# Side-chain substitutions in a minibinder against a DUF3293 domain

A surface that mixes positive and negative charge poses a difficult chemical problem: a binder must pay to strip water from both kinds of group and place a suitable partner beside each. The site on this DUF3293 domain-containing protein from Verrucomicrobiota is such a surface, with a basic helix adjoining an acidic loop and strand.

Target sequence: MNEDYFKTIFIVKDGVIQFPDSFAILTAFNPMDRELSEKENKLRNREMRSLLAEEELDYSELVGSSPDGSHQEPSFAVSCKLEDAIEWANRFEQRAIFWIEENQLQIIASENGDRFQLGPFRERIRRNPNSDEP

Starting minibinder (93 residues): GTREMMYGIEVMALKVAPDDPEIRRLLRKLRYHKNNADEVADFSPEERAKAAEELRALKEELRAAKAKADPGGQELLERMIRLADRLIEIFTQ

In the starting design, the binder's second helix lay across the target's helical R49 and A53, loop residue D58, and strand residues Y59 and E61. The following loop and third helix met target R46, while the first helix touched target D14, V16 and Q18. All structures and binding effects described here were computed, and however reasonable they appear, none was measured. Each variant was built on, and compared with, the best design at that point, called the working design.

## 1. R31K+N35D

The complex formed by the target and the binder bearing R31K+N35D was predicted to be tighter than with the starting design. In the second helix, K31 kept the arginine's hydrogen bond to the backbone of target Y59. D35 packed against target R49 and E61, as the asparagine had, but its hydrogen bond moved from E61 to Y59. Binder R28 also gained a salt bridge to target D58. A carboxylate may suit the neighbourhood of R49 despite repulsion from E61, although neither substitution was tested alone. Both were carried forward.

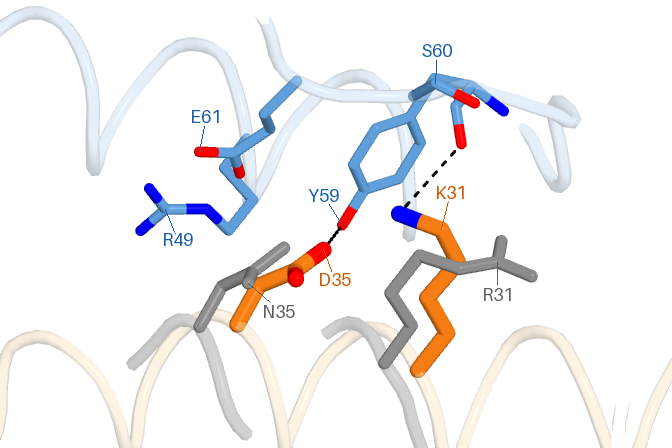
R31K and N35D near target R49, Y59, S60 and E61, with old side chains gray, new ones orange and target residues blue. Each close-up shows one of several predicted models, with close polar atoms joined by dashes; the description keeps to bonds found in a majority of the models.

## 2. Y32Q

In the Y32Q variant, the modelled interaction with the target was greatly weakened. The tyrosine, on the second helix, had packed against target R49, S50 and A53; glutamine reached R49 and A53 but not S50. A flexible, polar amide may have been a poor replacement for the ring against this stretch of helix. Y32 was retained.

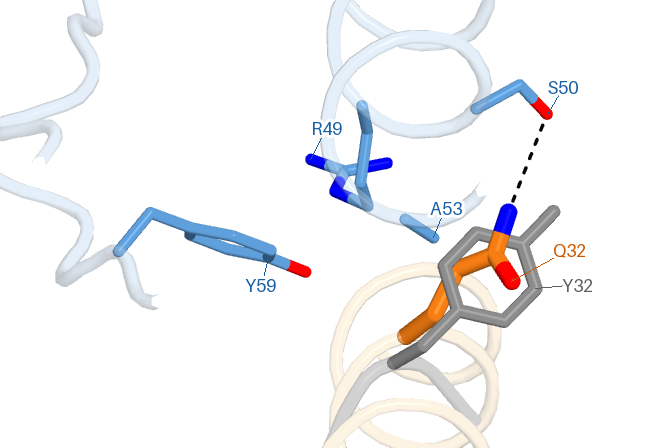
Y32Q beside target R49, S50, A53 and Y59.

## 3. Y32A

In comparison to the working design, the binder carrying Y32A showed a large loss of predicted affinity. With the ring cut back to a methyl group, the binder could not be placed reliably on the target. In this background, the tyrosine's packing on target R49, S50 and A53 may have helped to seat the helix. The substitution was discarded.

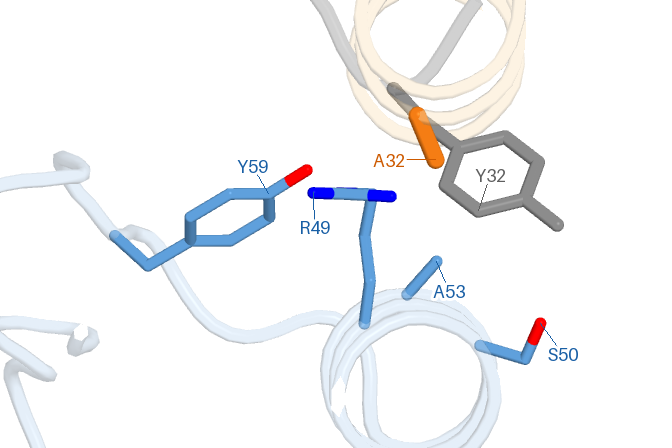
Y32A with target R49, S50, A53 and Y59.

## 4. K15R

The complex with the binder bearing K15R was predicted to be about as tight as with the working design. Neither lysine nor arginine at this first-helix position made a persistent target contact, and the exchange conserved the charge. K15 was kept.

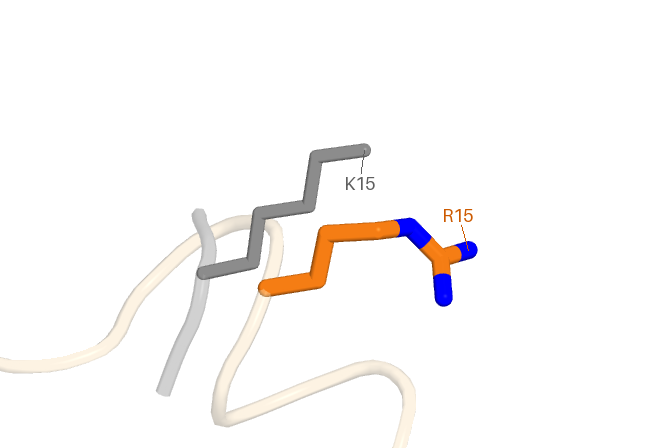
K15R, with no target residue near enough to be drawn.

## 5. N36V+E39L

In the N36V+E39L variant, the predicted interaction was severely weakened. Both second-helix residues had engaged target R49, N36 through a hydrogen bond and E39 through a salt bridge. Valine and leucine side chains can form neither, and no dependable binding geometry emerged. Depriving the guanidinium group of polar partners was a likely cause, though this variant could not apportion the loss. The pair was not adopted.

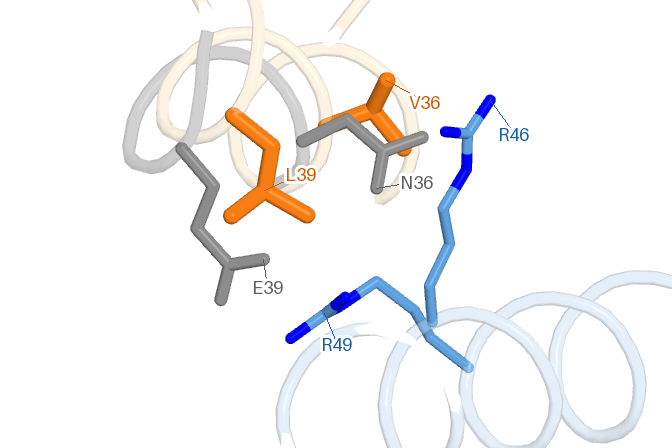
N36V and E39L near target R46 and R49.

## 6. R3N+E47H

Relative to the working design, the binder carrying R3N+E47H showed a large drop in computed affinity. R3, in the first helix, had packed on target D132 and hydrogen-bonded to its backbone; E47, in the third, had formed a salt bridge with target R46. The variant's placement was too uncertain to assign new contacts. Asparagine lacks arginine's reach and histidine lacks glutamate's negative charge, so either could have been responsible. Both were discarded.

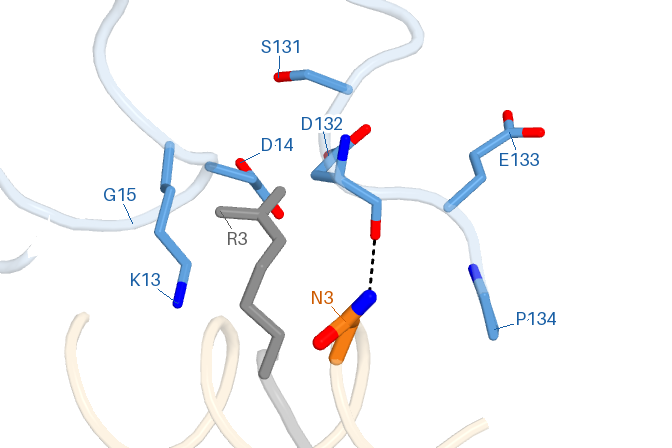
R3N near target K13, D14, G15 and the segment from S131 to P134.

## 7. F43M

The complex formed with the F43M binder was predicted to be looser than with the working design. Methionine, in the loop after the second helix, still packed on target R46, and binder E39 gained a salt bridge to that arginine. These contacts did not explain the decline, although a flat aromatic ring may cover an arginine better than a flexible thioether. F43 was retained.

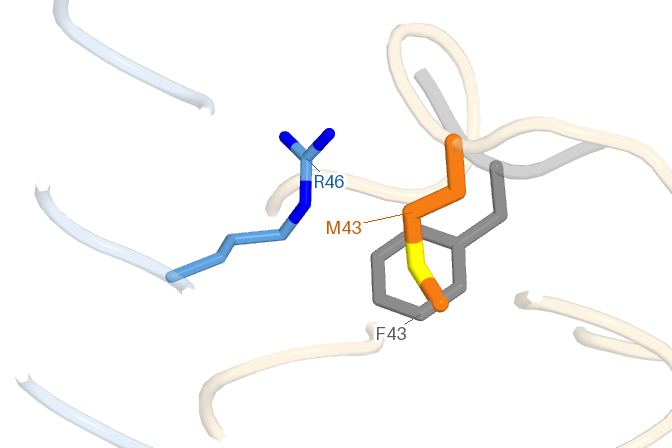
F43M against target R46.

## 8. R28K+E47Q

In the R28K+E47Q variant, the computed interaction was weakened. Lysine reproduced the arginine's contacts from the second helix: a hydrogen bond to the backbone of target E56, packing along E56, L57 and D58, and a salt bridge to D58. Q47, however, only grazed target R46, with which the glutamate had paired. The missing salt bridge was the more evident explanation, but it was not isolated. Neither substitution was kept.

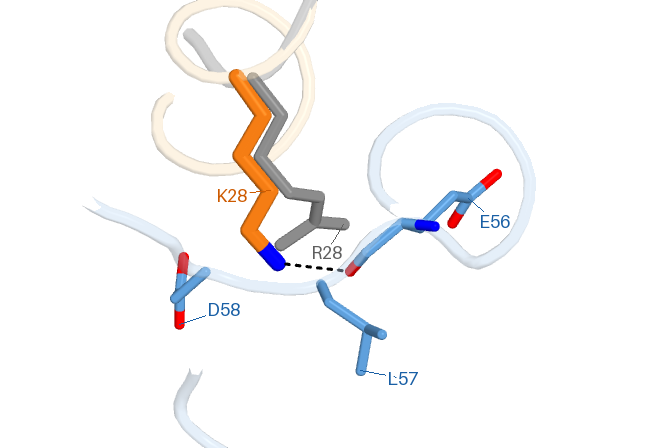
R28K alongside target E56, L57 and D58.

## 9. R24D

Compared with the working design, the binder carrying R24D showed a loss of predicted affinity. The arginine, early in the second helix, had formed a salt bridge with target D58, whereas aspartate made no lasting contact. A short, negative side chain was presumably ill suited to facing an acidic loop. R24 stayed in place.

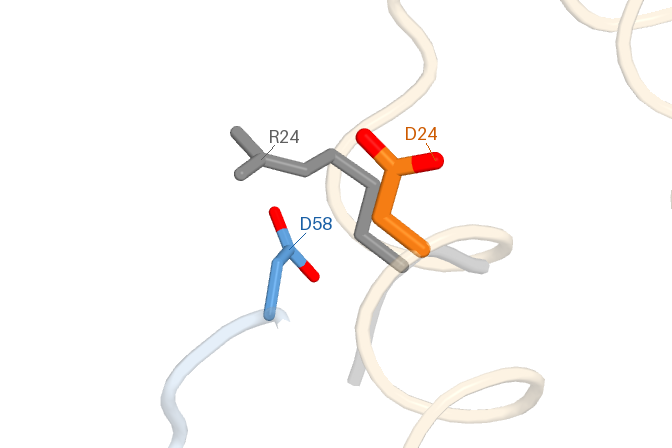
R24D opposite target D58.

## 10. R28H

The complex with the binder bearing R28H was predicted to be tighter than with the working design. Histidine replaced the salt bridge to target D58 with a hydrogen bond, still packed on E56 and L57, and hydrogen-bonded to the backbone of L57 as well as E56. Elsewhere, binder R24 gained a hydrogen bond to the target's E56 backbone, R25 packed on E56, and D35 packed on target Y59. The compact imidazole may have let the helix settle more closely against the loop. R28H joined the working design.

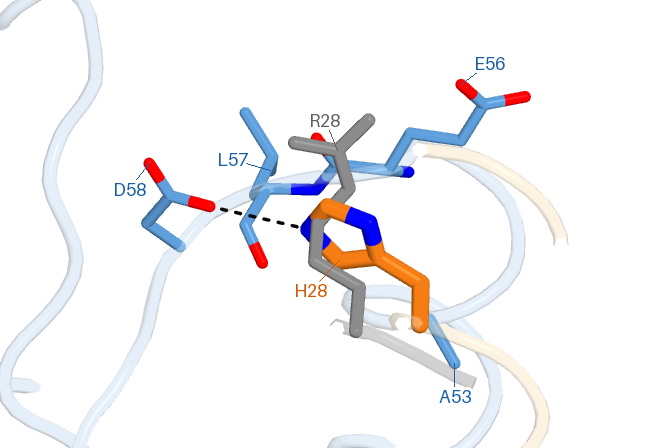
R28H among target A53, E56, L57 and D58.

## 11. E39A

In the E39A variant, the modelled interaction was markedly weakened. Alanine made no sustained target contact, giving up the salt bridge to target R49. It also removed a like-charge approach to target E61, but the attraction to R49 apparently mattered much more than that repulsion. E39 was retained.

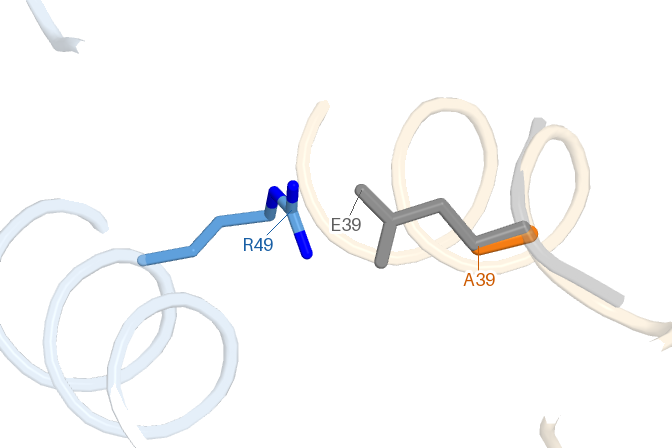
E39A near target R49.

## 12. K31Y

In comparison to the working design, the K31Y binder showed a large loss of predicted affinity. The lysine had packed on target Y59 and hydrogen-bonded to its backbone; with tyrosine, no reliable bound arrangement was found. A bulky, neutral ring may have fitted the strand less readily than a flexible chain ending in an amine. The substitution was dropped.

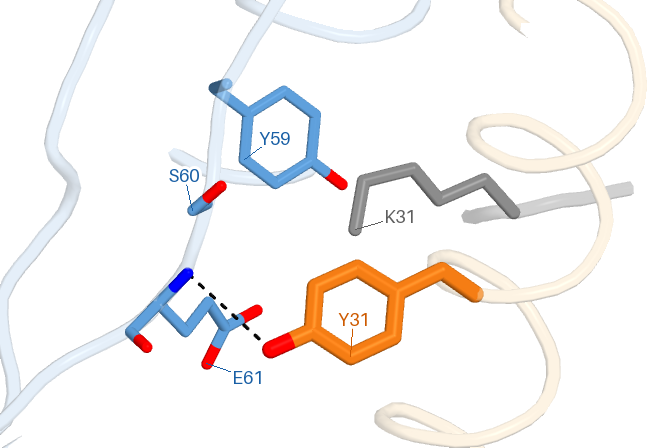
K31Y beside target Y59, S60 and E61.

## 13. R24Y+K31R

The complex with the binder bearing R24Y+K31R was predicted to be far looser than with the working design, and its geometry was uncertain. R24 had bonded to target D58 and the E56 backbone, and K31 had engaged target Y59. Tyrosine cannot form the salt bridge to D58, whereas arginine at position 31 had bonded to Y59 in the starting design. R24Y was therefore the likelier cause, though K31R could not be excluded. Neither was carried forward.

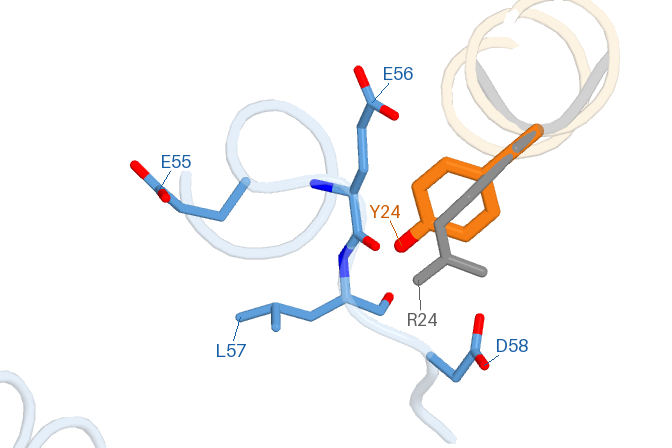
R24Y near target E55, E56, L57 and D58, with the variant superimposed on the earlier design's pose.

## 14. H28V

In the H28V variant, the predicted interaction was weakened. Valine still packed on target E56 and L57 but lost the hydrogen bonds to their backbones and to D58. The bond from binder R24 to the target's E56 backbone and the packing of D35 on target Y59 also disappeared, as did the unfavorable approach of E39 to target E61. Packing alone seemed insufficient at this loop, and H28 was kept.

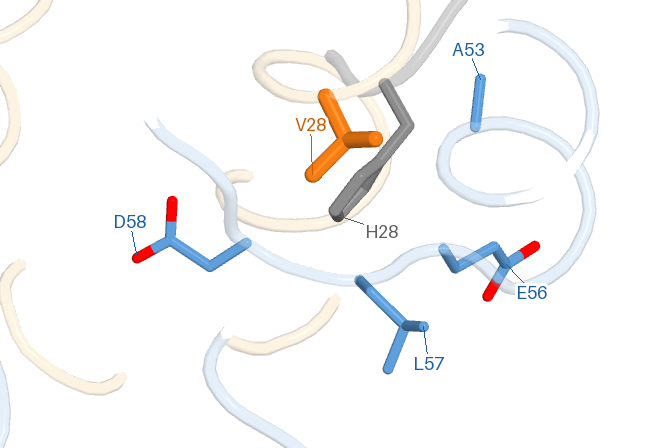
H28V with target A53, E56, L57 and D58.

## 15. E39L

Against the working design, the binder carrying E39L showed a steep fall in computed affinity. Leucine could not keep the salt bridge to target R49, and the binder's position became poorly defined. Together with E39A, this suggested that the position needed its carboxylate, for which nonpolar bulk was no replacement. E39 remained.

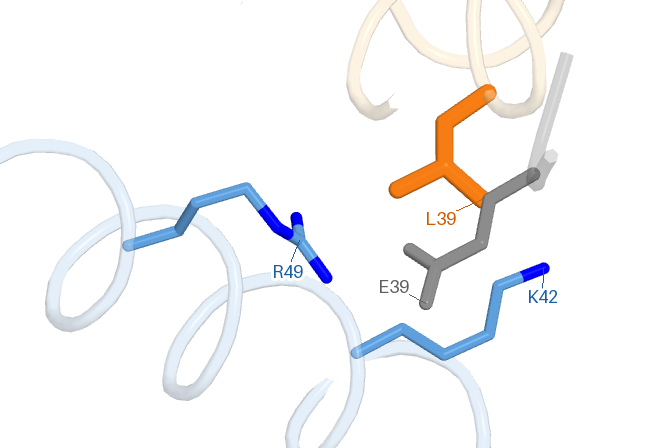
E39L near target K42 and R49.

## 16. G1N+N36S

The complex formed with the G1N+N36S binder was predicted to be looser than with the working design. Neither residue at the binder's N-terminus held a target contact. Serine at position 36 scarcely reached target R49, to which asparagine had hydrogen-bonded. The shorter side chain probably accounted for the loss, although it was not tested separately. Both substitutions were discarded.

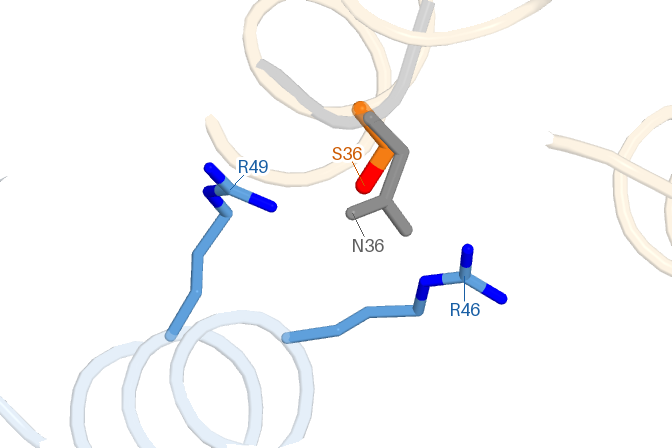
N36S near target R46 and R49.

## 17. Y32A

In the Y32A variant, now built on the design containing H28, the predicted interaction was strengthened. Whereas tyrosine had packed on target R49, S50 and A53, alanine only brushed R49, A53 and Y59. A like-charge approach between binder R3 and target K13 also disappeared. These contacts did not clearly explain the reversal from variant 3, whose background differed only by R28H. With histidine holding the loop one helical turn away, the ring may have become dispensable. Y32A was adopted.

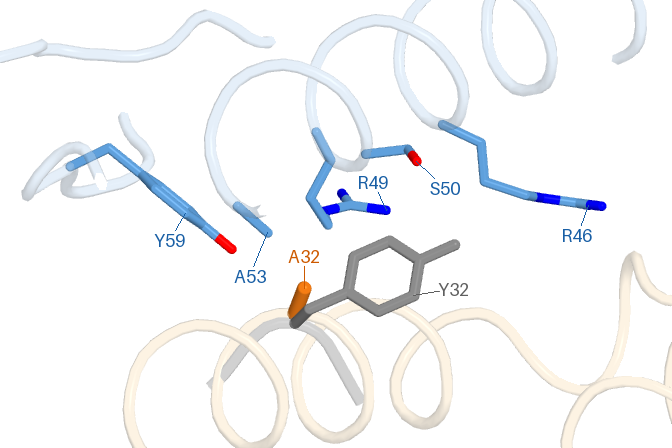
Y32A with target R46, R49, S50, A53 and Y59.

## The final design and the preferences of the site

The best design overall carried R28H+R31K+Y32A+N35D. It was predicted to bind far more tightly than the starting design, through a confidently modelled interface that no longer involved steady contacts from the first helix.

Final sequence: GTREMMYGIEVMALKVAPDDPEIRRLLHKLKAHKDNADEVADFSPEERAKAAEELRALKEELRAAKAKADPGGQELLERMIRLADRLIEIFTQ

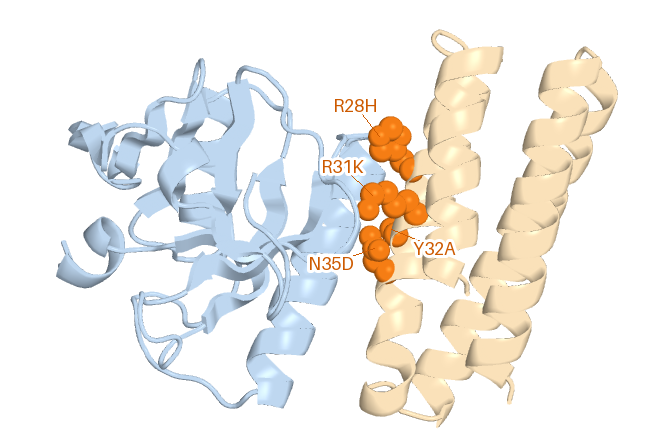
The final complex, with the target pale blue, the binder pale orange and side chains that differ from the start shown as orange spheres.

The predictions favored a binder whose charges mirrored those of the site. Facing the target's acidic loop, they preferred arginine at binder position 24 and histidine at 28, bonding to D58 and the loop backbone, with R25 packing alongside. Along the strand, binder K31 and D35 hydrogen-bonded to target Y59. Facing the basic helix, they favored glutamate at 39 and asparagine at 36 for target R49, and phenylalanine at 43 and glutamate at 47 for target R46. Binder D42 also paired with target K42, although it was never varied.

The predictions argued most strongly against nonpolar residues at binder position 39 and tyrosine at 31, and also against aspartate at 24, valine at 28 and methionine at 43. Variants that shortened N36 or neutralized E47 fared poorly too, always alongside another substitution. Position 32 depended on context: the models favored tyrosine beside R28 but alanine beside H28, so a substitution rejected in one background may merit retesting after a neighbour changes.